Designing a minibinder against a methionine sulfoxide reductase

The target was peptide-methionine (R)-S-oxide reductase from Flavobacteriales: MKFILFIFACICCSAYSQNPKTPNAPAQDLTCQKTDAEWKAQLDDNAYYVLREAGTERPFSGLYNNHYEQGTYKCAGCDAPLYASDNKYDSGSGWPAFDRAVEGAVSYRKDNKLGYTRIELICSSCDGHLGHLFNDGPQQTTGQRHCINSVALVFNAENE

The starting binder was: MKFVKFDLEIRLIEVNGEKYYAFIAFVIDENGNPYFDQFRYPDKKDFDKAYKKFLKLREKLLQ

Here is the predicted structure of the unmutated complex.
């Protein structure tokens, strides 16, 4: 007897019927798809390494490690909103940390690339690698640490 | 299993009065690509257990 996987995943089916105002733009417009050559032309080397090759930036090197302005952090590849500044906290880890993502903005995938298990965080719009999820985050909110590479993000200030 | 480096570096972290035992895994694959992960624990016993597991993993992966 398999565990109950199919019931917990069915919530996404209702989201389509509950969002009638969502533009029926071509899937390519809503789902950002580009070739490797197009990504390399758009992204600098460090952003490409992280977003497309699932690399990691050095700790304490990123633009947003000590950044707490009000606004939105968007995907550096596809400009999709990923994280709000209100969910950013100081983890002391050397990478930007958030206790949760914008709803539906990131996907989760099991990752054994380095010989041990991690939970990968991926942009739902372009499949870009963002970082990894840990369970040592703020217990008073979500208990989650979304550990994100700065080069995968572009910040838009709330003041416009 | 294609790594040329797998280093573990211990860190003691204090954030907002909370202390953590942590280590950073620094991994380099056969193509020279670097990867970093940080694992952290408020309890020393949990840290020691995790760190010991990673030391054994490092030995296995670098052979």
């Amino acid at each position: 007897m398999k565990f109950i996987l199919f019931i917990f995943a069915c919530i996404c089916c209702s989201a389509y019927s509950q969002n009638p105002k969502t533009p029926n733009a071509p899937a390519q417009d809503l789902t950002c798809q580009k070739t490797d050559a197009e990504w390399k032309a758009q992204l600098d080397d460090n952003a490409y390494y992280v977003l497309r090759e699932a690399g990691t930036e050095r700790p304490f090197s990123g633009l947003y490690n000590n950044h707490y302005e009000q606004g939105t952090y968007k995907c550096a590849g596809c400009d999709a909103p990923l994280y709000a500044s209100d969910n950013k906290y100081d983890s002391g880890s050397g990478w930007p940390a958030f206790d949760r993502a914008v709803e539906g903005a990131v996907s989760y995938r099991k990752d054994n690339k380095l010989g041990y298990t991690r939970i990968e965080l991926i942009c739902s719009s372009c499949d870009g690698h963002l970082g990894h999820l840990f369970n040592d985050g703020p217990q008073q909110t979500t208990g989650q640490r979304h550990c994100i590479n700065s080069v995968a993000l572009v910040f838009n200030a709330e003041n416009e | 299993m294609k790594f040329v480096k797998f280093d573990l570096e211990i860190r003691l972290i204090e954030v907002n009065g909370e202390k953590y035992y942590a280590f950073i895994a620094f991994v380099i694959d056969e193509n020279g690509n670097p990867y970093f992960d940080q694992f952290r624990y408020p309890d020393k016993k949990d840290f020691d257990k995790a760190y010991k597991k990673f030391l054994k993993l490092r030995e296995k992966l670098l052979q």

All structures were generated by a model, and all effects on binding were predicted from them, not measured.

1. Binding-wise, the variant with F3→M and V15→F was predicted to be impaired. Binder M3 lay against target L114, as the phenylalanine had, while the larger side chain at 15, on the first strand, exchanged target D90 for Y89 and S91. Either substitution could have been responsible, and the starting design remained the running best.

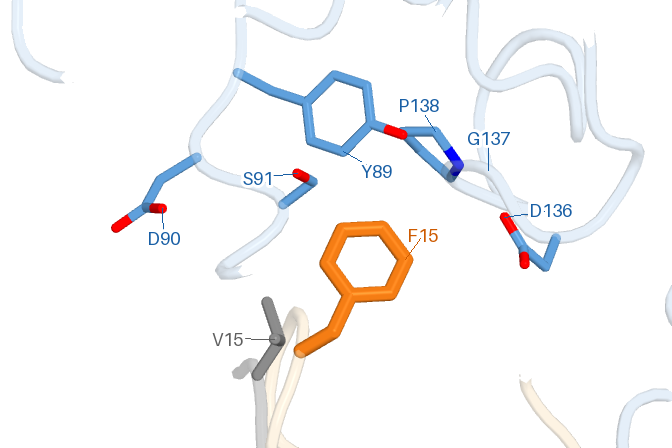
V15→F near target Y89, D90 and S91, with the old binder laid onto the new pose (old side chain gray, new orange, target residues blue). These views use one predicted model apiece and draw its polar contacts as dashes; some don't hold up in repeat predictions, and the text doesn't count them.

2. Carrying D37→L and F39→V, the binder was expected to attach far less firmly. On its third strand, D37 had made a hydrogen bond to target Y116 and a salt bridge to R118, while binder F39 had rested against target Y116 and F134. The variant could not be placed reliably, so blaming the lost charge or the lost ring was only conjecture. Both substitutions were dropped.

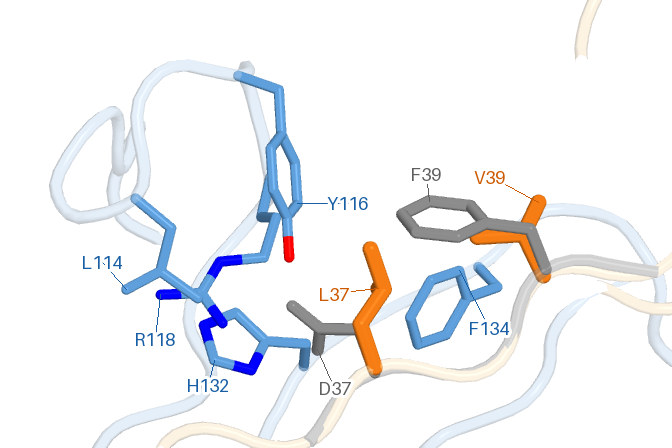
D37→L and F39→V laid onto the earlier pose, near target Y116, R118 and F134.

3. When it came to P34→Y, predicted binding stayed about where it was. This third-strand position retained its backbone hydrogen bond and packing with target Y49, and the tyrosine also reached target R58. The extra contact brought no clear benefit, so proline stayed.

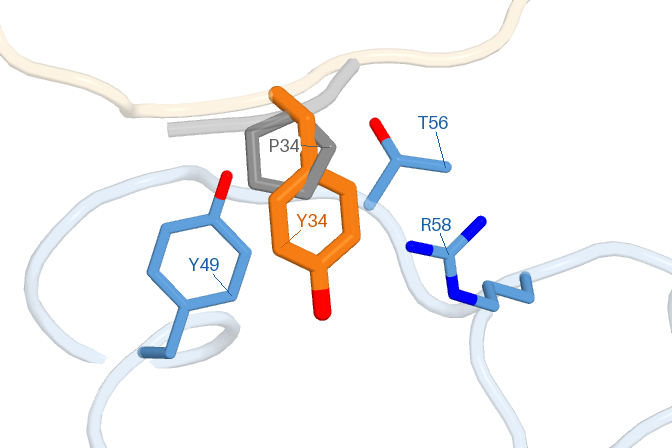
P34→Y beside target Y49, T56 and R58.

4. In the A25→I variant, modelled recognition of the target was far better. Alanine, on the second strand, had only grazed target Y116, whereas isoleucine packed against it, probably filling a hydrophobic gap beside the ring. Among other adjustments, binder R40 gained a salt bridge to target D136, and binder Q38 met target W95 but lost its backbone hydrogen bond to R145. This became the running best.

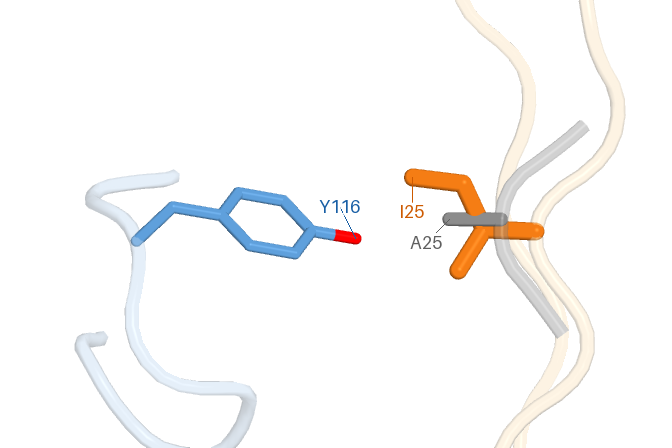
A25→I beside target Y116.

5. In computed binding, the F36→Y variant was essentially unchanged. Either ring, on the third strand, lay against target T56, E57, R58, P59 and W95, and the backbone hydrogen bond to T56 persisted. The ring apparently did the work without help from a hydroxyl, and F36 was retained.

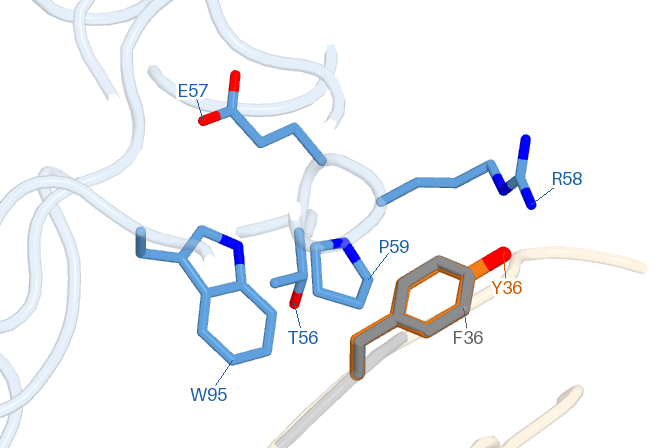
F36→Y among target T56, E57, R58, P59 and W95.

6. With F3→W, the binder was predicted to attach less firmly. The larger ring in this loop touched target K113 as well as L114, but binder M1, V27 and P34 lost their packing on target K113, L114 and Y49, respectively. Its bulk may have displaced neighbouring contacts, and it was not kept.

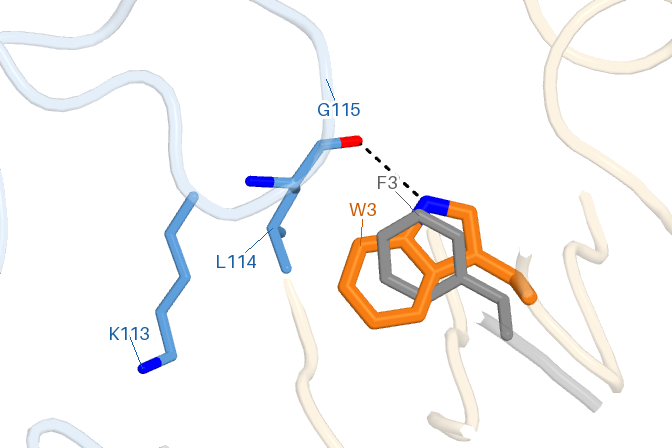
F3→W near target K113, L114 and G115.

7. As for F3→W combined with L57→Y, modelled binding got far worse. Binder W3 still touched target L114. On the binder's helix, Y57 kept the leucine's contact with target Y116 and added hydrogen bonds to the backbone of target L114 and G115. Since F3→W alone had cost less, the tyrosine probably added to the damage, perhaps by crowding the same target loop. The pair was discarded.

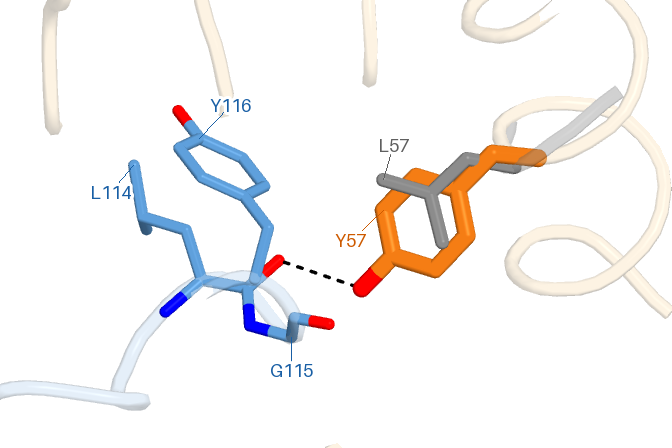
L57→Y beside target L114, G115 and Y116.

8. In the P34→M variant, predicted recognition was far poorer. Methionine preserved the backbone hydrogen bond to target Y49 but no longer packed against it. The binder shifted, its N33 left target Y49, and its F36 lost the hydrogen bond to target T56. A flexible chain may have suited this spot less well than a ring, and proline stayed.

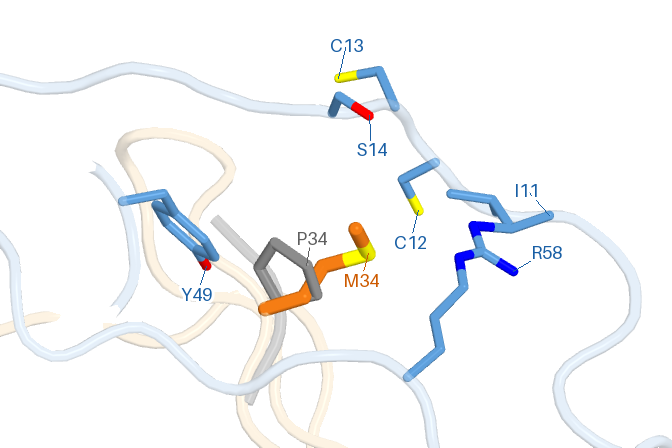
P34→M near target Y49 and R58, with the old binder laid onto the new pose.

9. Binding-wise, the variant with Y35→F and D37→E was computed to be severely impaired. Binder Y35 had contacted target G55, K113 and L114, while binder D37 had bonded to target Y116 and R118. Removing a hydroxyl and lengthening an acid were modest changes, yet no dependable pose emerged, so contacts could not explain the loss. Neither was adopted.

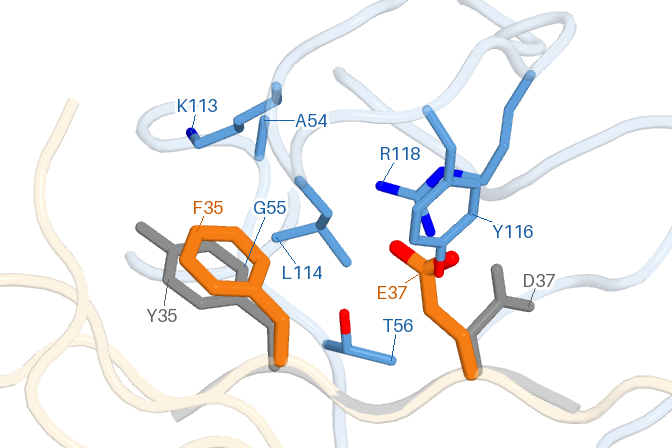
Y35→F and D37→E laid onto the earlier pose, near target G55, K113, L114, Y116 and R118.

10. Carrying I24→F and R40→K, the binder was expected to hold less firmly. Second-strand position 24, previously without a steady partner, now reached target P59, F60 and S93. Lysine at 40 kept the hydrogen bond to target S91 and the salt bridge to D136, but lost the packing on S91. Hydrogen bonds to target T56 and S93 also disappeared, possibly outweighing the new ring's contacts. The running best stood.

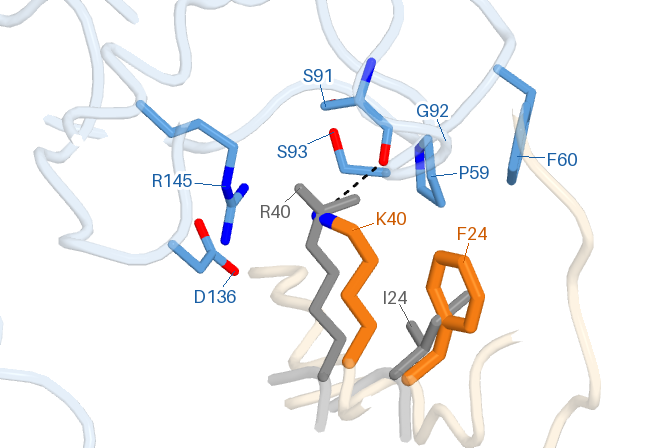
I24→F and R40→K near target P59, F60, S91, S93 and D136.

11. When it came to P34→F, predicted binding got worse. Phenylalanine kept both the backbone hydrogen bond and the packing with target Y49, so the contacts did not explain the decline. Tyrosine had been tolerated here, but a ring alone was evidently not enough. The substitution was dropped.

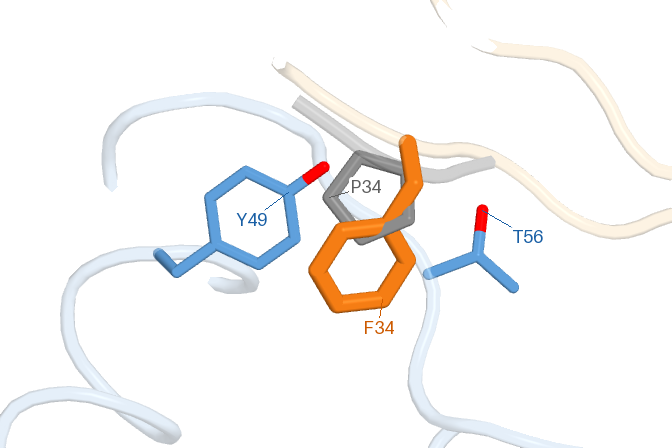
P34→F beside target Y49 and T56.

12. In the Q38→A variant, computed recognition was better. Glutamine, on the third strand, had touched target S93 and W95 and hydrogen-bonded to the S93 backbone; alanine kept only the W95 contact. A small side chain may have fitted more easily, without the cost of immobilising and desolvating a long polar one. Q38→A joined A25→I in the running best.

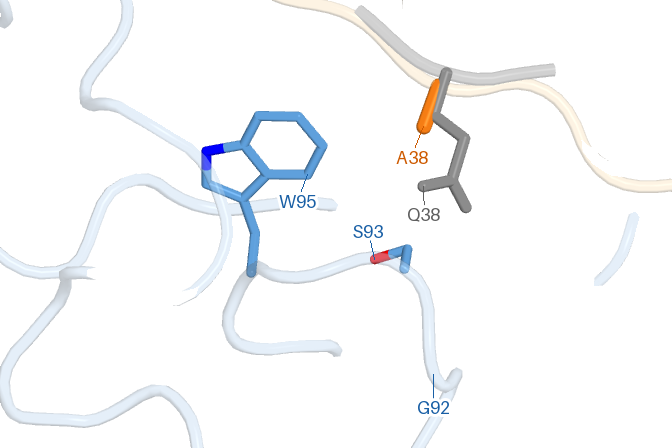
Q38→A near target G92, S93 and W95.

13. In predicted binding, the variant with M1→Q and Y20→W was improved. The binder's first residue gave up its contact with target K113, while W20, on the second strand, packed against target D136 where tyrosine had found no steady partner. The broader ring offered a plausible explanation, but neither substitution was tested alone. Both were carried forward.

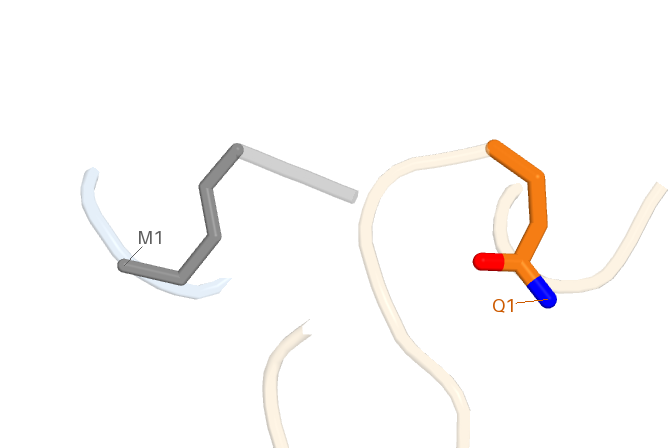
M1→Q, with the old binder laid onto the new pose and no target residue near enough to draw.

14. Bearing D37→M, the binder was modelled as attaching far less firmly. Methionine touched target L114 and R118 but could not replace the salt bridge to R118, and the hydrogen bond to target Y116 vanished. Binder F6 and I25 also came away from that tyrosine. The carboxylate seemed to anchor the surrounding interface, and D37 stayed.

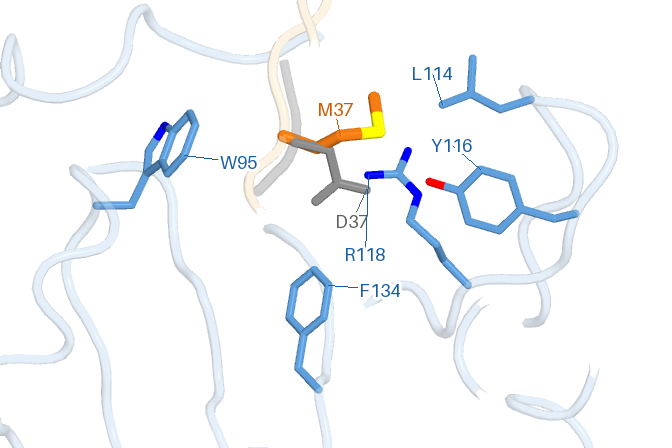
D37→M among target L114, Y116, R118 and F134.

15. With R11→K and I24→K, computed binding got worse. Binder position 11 lost a faint contact with target F60. Binder I24, which by now rested on target P59, gave way to a lysine that merely brushed F60, and backbone hydrogen bonds to target T56 and R145 were lost. A charge may have suited this nonpolar patch poorly, although neither substitution was isolated. Both were rejected.

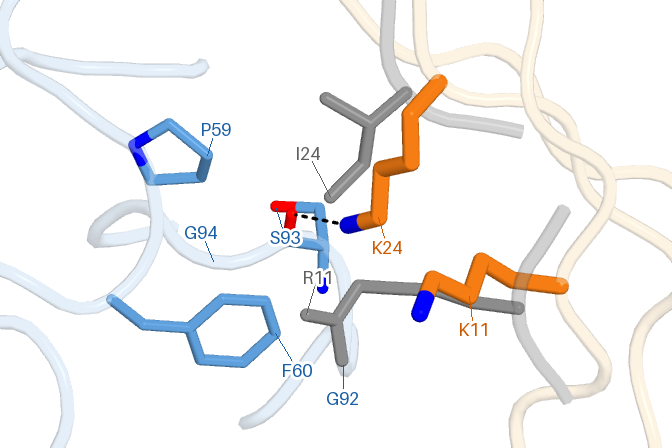
R11→K and I24→K near target P59 and F60.

16. In the N33→V variant, recognition was predicted to be poorer. Asparagine had packed against target Y49, which valine scarcely reached. Binder P34 and Y35 lost their packing on target Y49 and G55, and binder F36 its hydrogen bond to target T56. The branched side chain may have unsettled this stretch of the third strand, and N33 was retained.

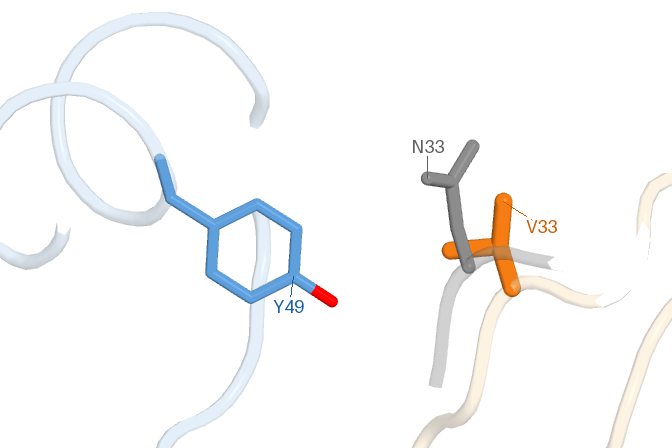
N33→V beside target Y49.

17. Binding-wise, the D37→E variant was modelled as about unchanged. Glutamate lost the hydrogen bond to target Y116 but kept the salt bridge to R118 and the packing on F134. Set against methionine, this suggested that charge mattered more than exact length. It also cast suspicion on Y35→F in trial 9, although the rest of the binder had since changed. Aspartate stayed.

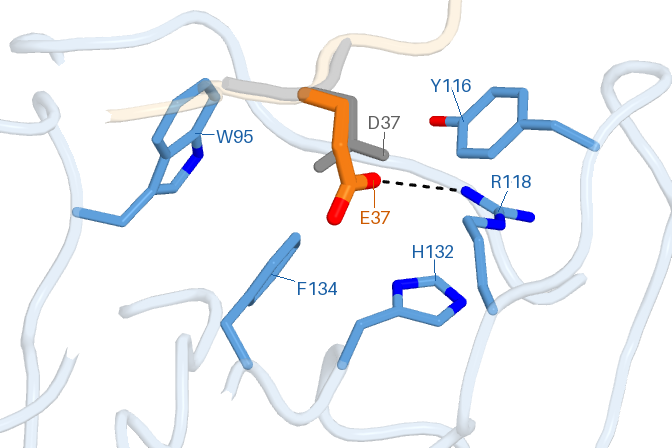
D37→E among target Y116, R118 and F134.

18. Carrying F3→H and I24→V, the binder was expected to attach with roughly equal firmness. Histidine stayed against target L114 and hydrogen-bonded to its backbone, and binder Q1 bonded to the backbone of target K113 and G115. The shorter V24 lost touch with target P59. Gains and losses may have cancelled, and neither substitution was kept.

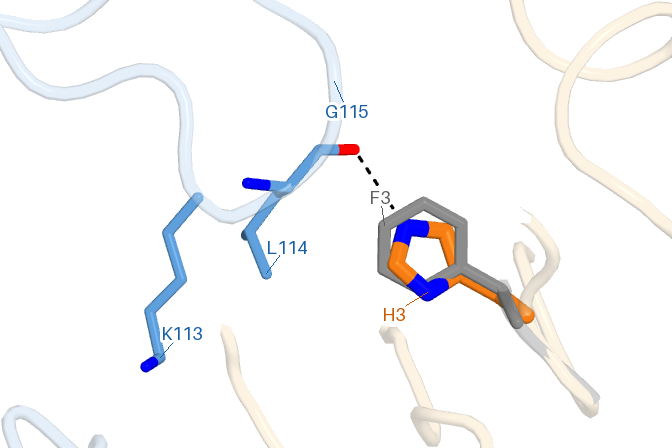
F3→H near target K113, L114 and G115.

19. When it came to F26→Y and F36→Y, predicted binding stayed near where it was. Binder Y26, on the second strand, just grazed target P59, where phenylalanine had made no steady contact. Binder Y36 kept the old ring's contacts and added a hydrogen bond to target R58. The hydroxyls offered no clear advantage, and the running best stood.

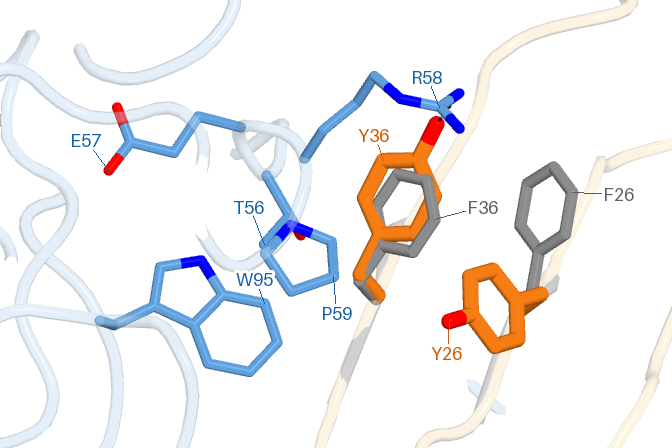
F26→Y and F36→Y near target T56, R58, P59 and W95.

The overall best design carried M1→Q, Y20→W, A25→I and Q38→A, had a confidently modelled interface, and was predicted to bind far better than the start: QKFVKFDLEIRLIEVNGEKWYAFIIFVIDENGNPYFDAFRYPDKKDFDKAYKKFLKLREKLLQ

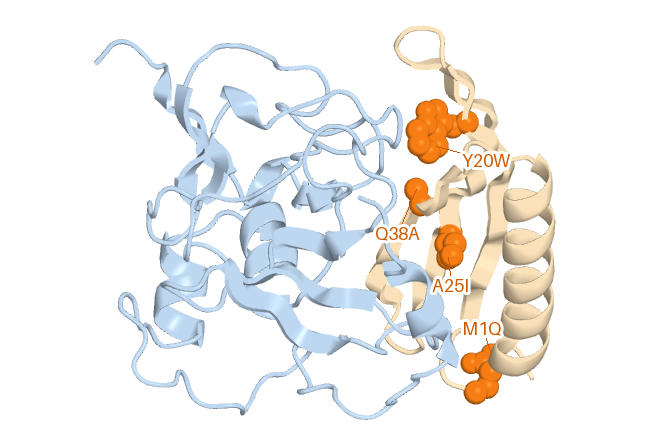
The final complex, with the target pale blue, the binder pale orange and the side chains that differ from the start as orange spheres.

The predictions favored an interface carried by binder residues 33 to 40, with backbone hydrogen bonds to target Y49, T56 and R145. Along that strand they favored asparagine at 33, proline or tyrosine at 34, an aromatic ring at 36, an acid at 37 facing target R118, and a small alanine at 38 against target W95. Binder Y35, F39 and R40 seemed worth preserving, though each was changed only in a pair. Beyond the strand, the clearest gain came from hydrophobic isoleucine at 25 against target Y116, while binder W20 and Q1 were favored together.

The predictions argued against removing the charge at 37, or placing valine at 33, methionine or phenylalanine at 34, or tryptophan at 3, especially alongside tyrosine at 57. Overall, they favored snug packing and a preserved salt bridge to target R118 over simply adding contacts or hydrogen bonds.